# Editing a minibinder against peroxisomal trans-2-enoyl-CoA reductase

The target was peroxisomal trans-2-enoyl-CoA reductase from Pseudomonadota.

Target sequence: MNGWLAGKRARIEGDAPAITAAIEAAGAVLVADGEGDCDIWVHIAPHSEIKRAHEIGYSEWRANLDAGLDRRFLGAQKFAAECRKRGRGGAVLFVGAPEQALGADHAAAAGALGNLTKTLGVEWARDGIRVNSILTRTSEETLGHLAAYLVSDYAAYVTGAVMGVDLDD

Starting sequence of the 71-residue minibinder: NNDGDKLFAIYDIEMVAEDGSHSVDVKFLLFPRTLSDREAERLIDKFVDDIIRPVFGDRKVRVRTERVGER

Backbone model:
Amino acid sequence: MNGWLAGKRARIEGDAPAITAAIEAAGAVLVADGEGDCDIWVHIAPHSEIKRAHEIGYSEWRANLDAGLDRRFLGAQKFAAECRKRGRGGAVLFVGAPEQALGADHAAAAGALGNLTKTLGVEWARDGIRVNSILTRTSEETLGHLAAYLVSDYAAYVTGAVMGVDLDD
Amino acid sequence: NNDGDKLFAIYDIEMVAEDGSHSVDVKFLLFPRTLSDREAERLIDKFVDDIIRPVFGDRKVRVRTERVGER
């Protein structure tokens, strides 16, 4: 992945040290929200405590949907608006666990991700804004190469894709 | 006629390590319908070989690709 992201500016939201390291190693500069142009937005779902459905309170349910679903849509929407304002495309990557590995609240958010990825990927293709997701039951430690590719210009034909890693038991 | 409104061919890819240790399942991979099937398959093969296969390290991998629709 040498130089795949040279000249790219990336904003990464969430905790994924291996993906973050791979994006930097590929040549991207990490930027904070509001620090100028951004070509790449990555959102990693927060870790979740798995609870049985009857143990999930309303405020907890709402907070986990906010963090795992609403934030992804609103963050991608804001990123896309920034891309359109600059007249340039961009890449969005969502990373998280599949719904089969989660309690009810997080599983609802994860289940929606597939359709969100596909819909935004198709709708935003005309603007050169790609949207893809990685769903994994395992550690993100081996996914840096894949993540760096998906947000690079070499993935120009890859949008709307939902990539499951180790989804089976 | 209505096929003229669809912009993309949709492909799925399933990759499974022969030792059962890892799998990758790509859903909803889009290619413009202006590409021939042969062109799309060539790009898919390159994507698999260059990008997905390294996730498996040195493991032997079975690969299945399927055109599943249009959008």

Every structure and every change in binding described here was computed, not measured.

## Round 1: F47->W

On a first look at the prediction, F47->W seemed binding-neutral relative to the starting design. F47, on the binder's first helix, lay against target Y149 and M163. Tryptophan kept both contacts and added a hydrogen bond to Y149. Nearby, a backbone hydrogen bond to target H145 passed from binder D50 to I51, and binder L43 lost touch with target Y157. These gains and losses may have cancelled. The starting design remained the template for the next edit.

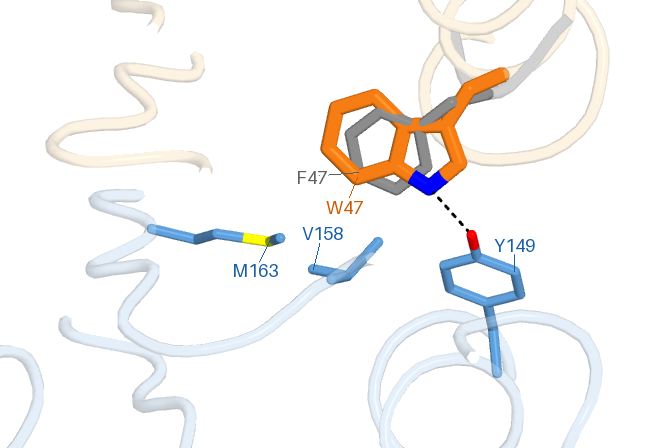
F47->W beside target Y149, V158 and M163, with the old side chain in gray, the new one in orange and target residues in blue. Only one of the repeated predictions is pictured each time, with dashes for its possible hydrogen bonds; the text follows the consensus of the predictions, so the two can differ.

## Round 2: R71->W

The predicted effect of R71->W on binding, judged against the template, was neutral. R71, the binder's last residue, sat on strand 3 and rested on target V122. The indole reached target K118 as well, but broader coverage at the end of the chain brought no evident benefit, and arginine stayed.

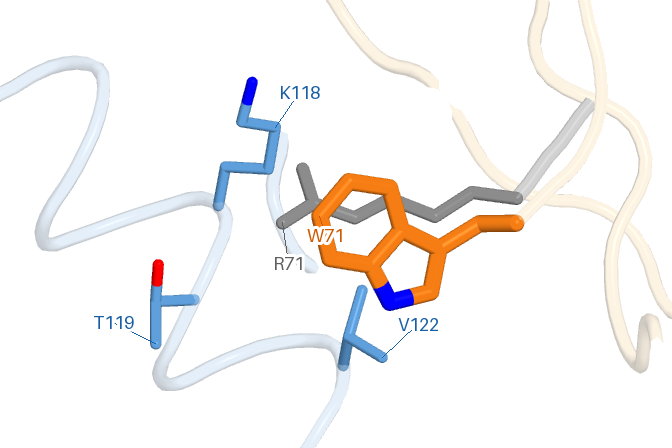
R71->W with target K118, T119 and V122.

## Round 3: F31->V

The F31->V variant, set against the template, was predicted to be a stronger binder. F31, on binder strand 2, had leaned on target Y157, whereas valine made no lasting contact with the target.

The surrounding contacts shifted. Binder L30 gained target V122, binder F47 gained target V158, and binder D50 traded its backbone hydrogen bond to target H145 for a hydrogen bond to Y149. Binder L29 and P32 let go of target V158 and Y157, respectively. Valine suits a β-strand, and removing the ring may have let the binder settle differently. The edit was carried forward.

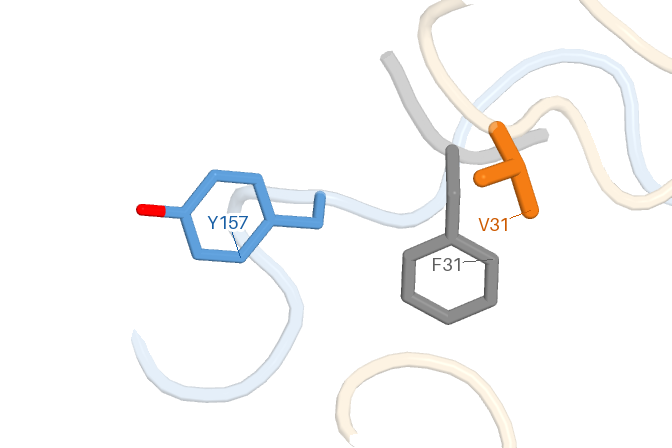
F31->V with target Y157.

## Round 4: S23->F

Given S23->F, the model expected weaker binding than the template's. S23, early in binder strand 2, paired backbone to backbone with target D166 and made a further backbone hydrogen bond to it. Phenylalanine preserved only the pairing. Farther off, binder D50 lost its hold on target Y149, although binder F8 picked up target A125. A rigid aromatic ring may sit poorly beside this acidic target loop. Serine was retained.

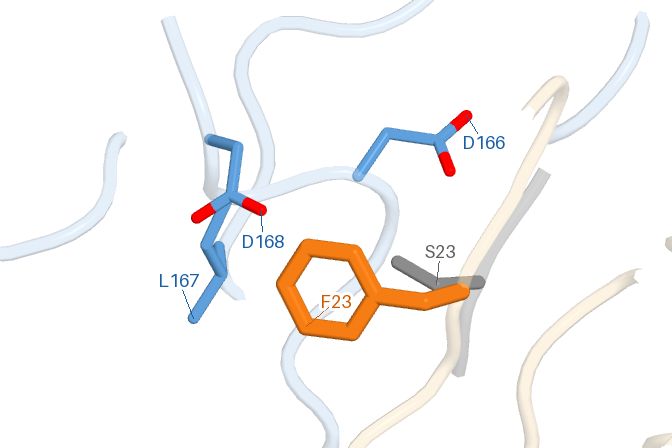
S23->F alongside target D166, L167 and D168.

## Round 5: P54->I

For P54->I, the model returned greatly improved binding. Proline, on binder helix 1, had touched only target H145. Isoleucine kept that contact and extended to target W4, L146 and Y149, while binder F8 gained target A125.

The likeliest explanation is that a branched aliphatic side chain filled a largely hydrophobic patch that proline could not cover. Replacing proline also restores a backbone NH, which may have steadied the helix. This variant became the template.

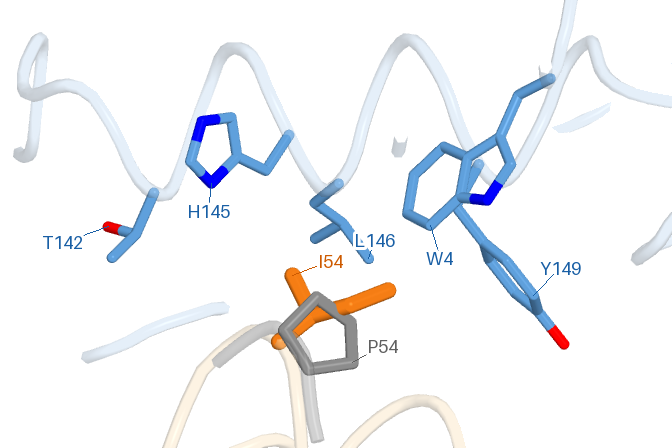
P54->I among target W4, T142, H145, L146 and Y149.

## Round 6: V26->Y

The binder bearing V26->Y was predicted to engage the target far less tightly than the template did. V26 lay against target M163, between binder D25 and K27, whose backbones paired with the target strand. Tyrosine touched target A161 as well as M163, and binder V24 and V55 gained target M163 and T142, respectively.

Those added contacts do not explain the large drop. Possibly the ring was too bulky for a position so close to the paired backbones. The edit was dropped.

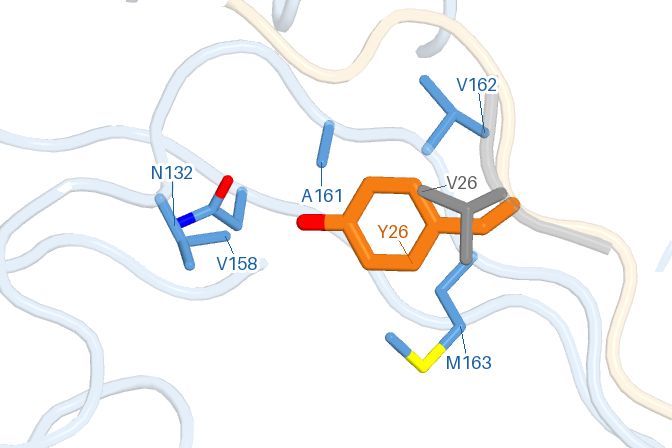
V26->Y with target N132, V158, A161, V162 and M163.

## Round 7: V24->E

In the prediction, V24->E seemed to hurt binding badly. V24, on binder strand 2, only grazed target M163, G164 and V165. Glutamate made firmer contact with M163, while binder V55 reached target L146 and binder R71 hydrogen-bonded to target T119. The penalty probably came from placing a carboxylate against a nonpolar stretch, where it would shed water without finding a charged partner. The template kept valine.

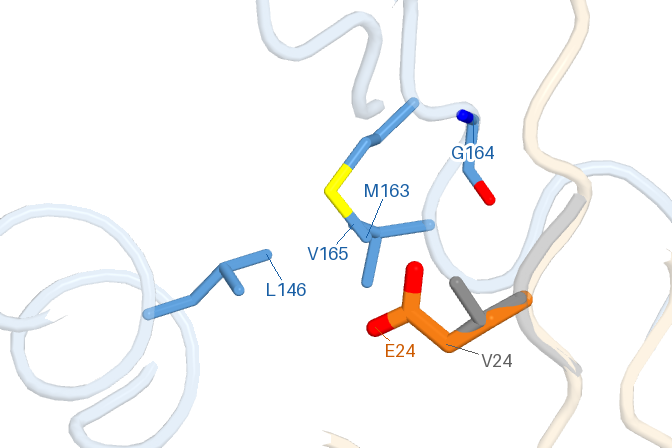
V24->E near target L146, M163, G164 and V165.

## Round 8: V24->K

Judged against the template, the computed effect of V24->K was a reduction in binding. Lysine skimmed target G164, V165 and D166, a little along from where valine had lain. Its binder neighbours loosened their grip on target D166: H22 lost its hydrogen bond and packing, and S23 lost a backbone hydrogen bond. New contacts from binder K27 to target M163 and binder R71 to target T119 evidently did not compensate.

With both charges disfavored, the position appeared to prefer a small, uncharged strand former. Valine again stayed.

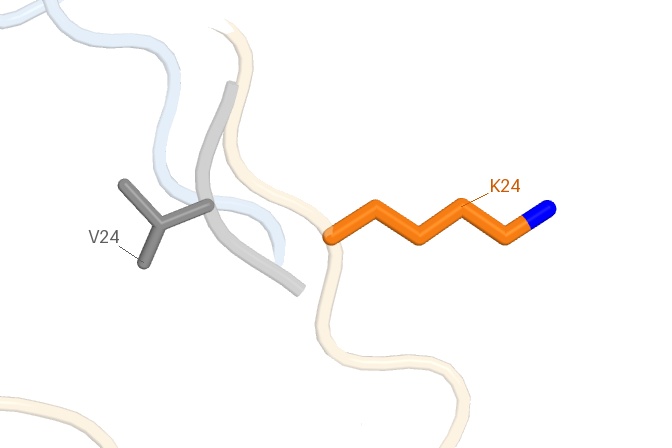
V24->K, with the old binder laid onto the new pose and no target residue near enough to be drawn.

## Round 9: K46->Y

The K46->Y variant was modelled as about equivalent to the template in binding. On binder helix 1, lysine had brushed target Y154, and tyrosine brushed target Y157 just as lightly. Neither side chain engaged properly, which suggests a position on the rim of the interface. The edit was not kept.

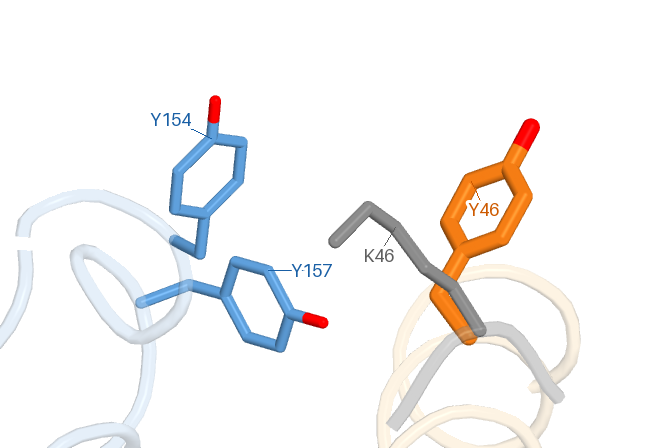
K46->Y with target Y154 and Y157.

## Round 10: F28->G

With F28->G, the model expected improved binding. In the template, this phenylalanine on binder strand 2 rested on target K118. Glycine had only glancing contact with target K118, T159, G160 and A161. However, binder L30 now formed a backbone-to-backbone hydrogen bond with target T159 and packed against G121, and binder V55 reached target T142.

Glycine usually costs a strand some stability, but here removing the ring may have let the chains approach and extend their pairing. The edit joined the template.

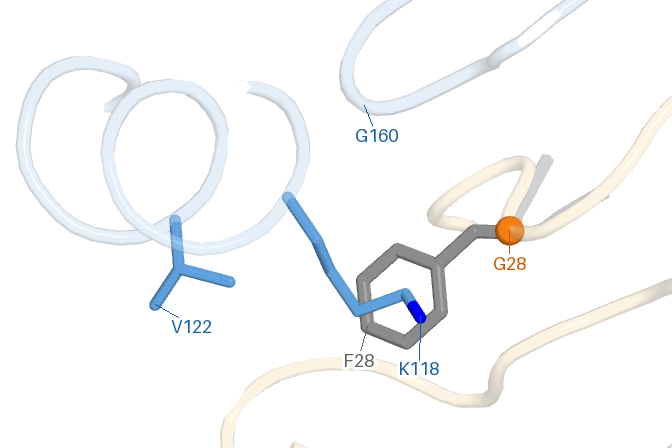
F28->G with target K118, V122 and G160.

## Round 11: D25->Q

The model's result for D25->Q was essentially unaltered binding. This binder strand 2 residue held target G164 through a main-chain hydrogen bond, which glutamine made as aspartate had. Binder L30 also gained contact with target K118. Because the interaction at position 25 ran through the backbone, losing the charge presumably mattered little. The template was unchanged.

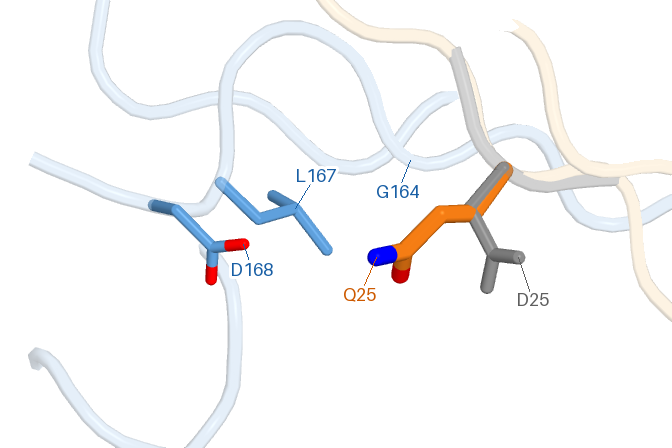
D25->Q beside target G164, L167 and D168.

## Round 12: H22->K

The binder carrying H22->K was expected to hold the target about as tightly as the template did. Histidine, on binder strand 2, hydrogen-bonded to target D166 and packed against it. Lysine kept the packing and formed salt bridges with target E140 and D166, while binder V55 shifted from target T142 to L146. Salt bridges often repay little more than the cost of desolvating their charges, which may be why the exchange was even. Histidine stayed.

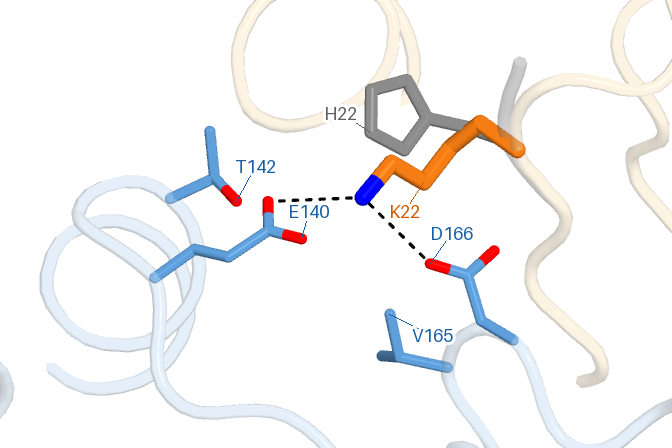
H22->K with target E140, T142, V165 and D166.

## Round 13: V55->M

As modelled, V55->M seemed to make little difference to binding. Valine, on binder helix 1, touched target T142, and the longer methionine added target L146 and V165. At the same time, binder I54 lost L146. Methionine may therefore have been taking over surface that its neighbour already covered. It was not carried forward.

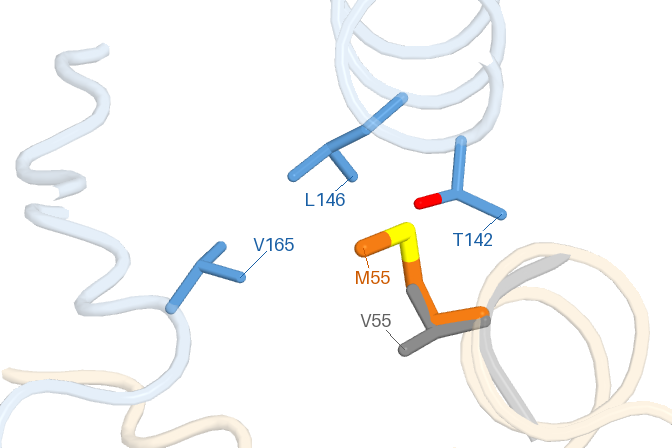
V55->M against target T142, L146 and V165.

## Round 14: R71->A

The effect of R71->A on predicted binding was neutral relative to the template. By now, binder R71 packed against target K118 and V122 and hydrogen-bonded to T119, but it also held its positive charge close to that of K118. Alanine left only a faint contact with V122.

Relief of repulsion may have offset the lost contacts. Since tryptophan had also been neutral, a simpler reading is that this terminal position contributed little. Arginine was retained.

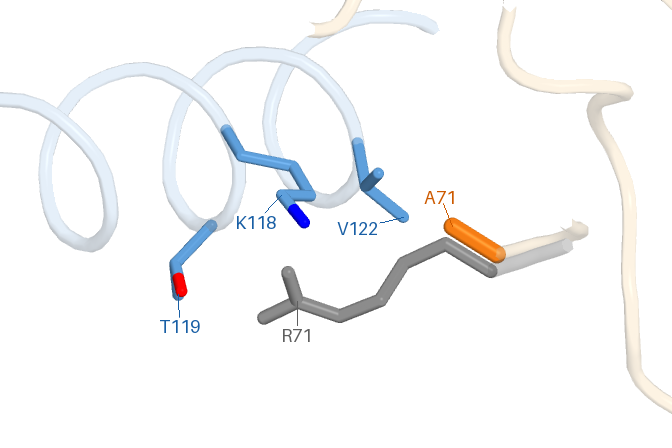
R71->A with target K118, T119 and V122.

## Round 15: L30->K

Set against the template, the L30->K variant was computed to be a comparable binder. Leucine, on binder strand 2, contacted target G121, V122, T159 and G160. Lysine kept the packing on V122 and T159 and the backbone pairing with T159, and it hydrogen-bonded to the backbone of target K118 and G160. Binder R71 lost its packing on K118. Lysine's aliphatic stem probably stood in for part of the leucine, with its amine making up the difference. The template kept leucine.

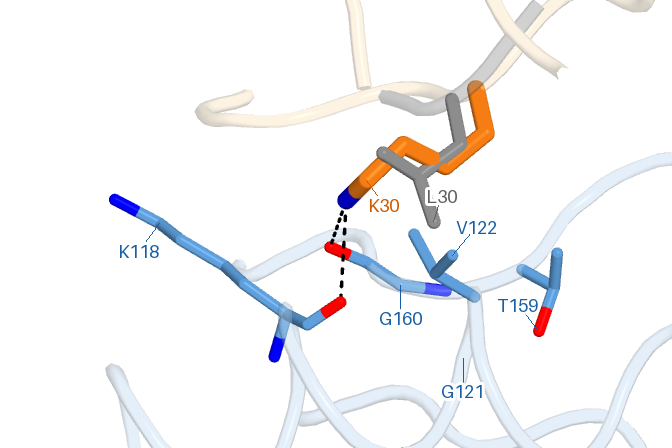
L30->K among target K118, G121, V122, T159 and G160.

## Round 16: S23->M

Given S23->M, the model expected binding to stay about the same. Methionine preserved the backbone hydrogen bonding that serine made from binder strand 2 to target D166, and the only loss was binder R71's packing on target K118. Phenylalanine had disrupted part of that bonding on an earlier template, so the position seemed to accept a longer side chain provided the backbone contacts survived. The edit was not adopted.

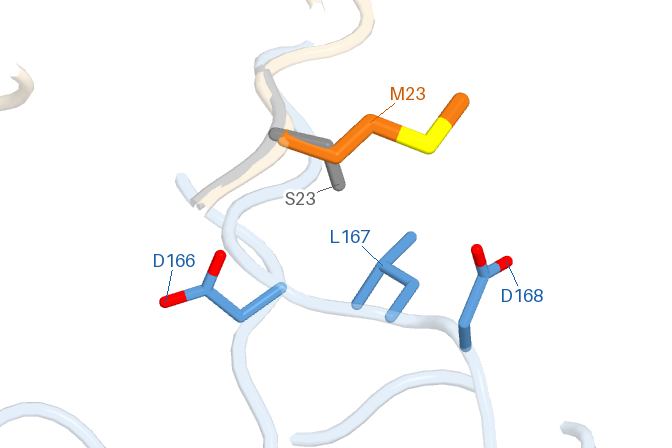
S23->M alongside target D166, L167 and D168.

## The final design

The best design of the series combined F28->G/F31->V/P54->I. It was predicted to bind far better than the starting design, and its interface was modelled with confidence.

Final sequence: NNDGDKLFAIYDIEMVAEDGSHSVDVKGLLVPRTLSDREAERLIDKFVDDIIRIVFGDRKVRVRTERVGER

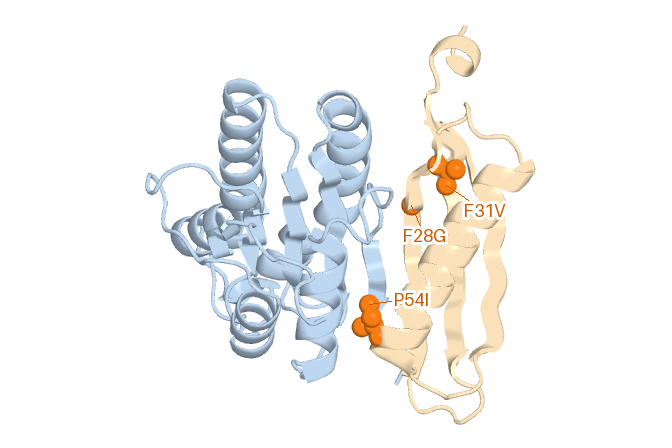
The whole final complex, with the target in pale blue, the binder in pale orange and the side chains that differ from the start as orange spheres.

## What this target wants from a binder

The predictions favored a binder strand paired along the target's backbone, with binder S23, D25, K27 and L30 bonded to target D166, G164, V162 and T159, respectively. Along that strand, glycine at 28 and valine at 31 did better than phenylalanine, apparently by letting neighbouring residues engage. Position 30 accepted leucine or lysine, and position 22 accepted histidine or lysine opposite target D166.

They also favored a hydrophobic helix face, with binder F47 and I51 on target Y149 and M163. The largest predicted gain came from isoleucine at binder position 54, against target W4, L146, H145 and Y149. Larger side chains at binder positions 46, 47, 55 and 71 added no clear benefit.

The predictions argued against proline at binder position 54, either charge at 24, and the aromatic rings tried at 23, 26, 28 and 31. Glutamate at 24 and tyrosine at 26 were the most costly edits, and compact, nonpolar valine was favored at both positions.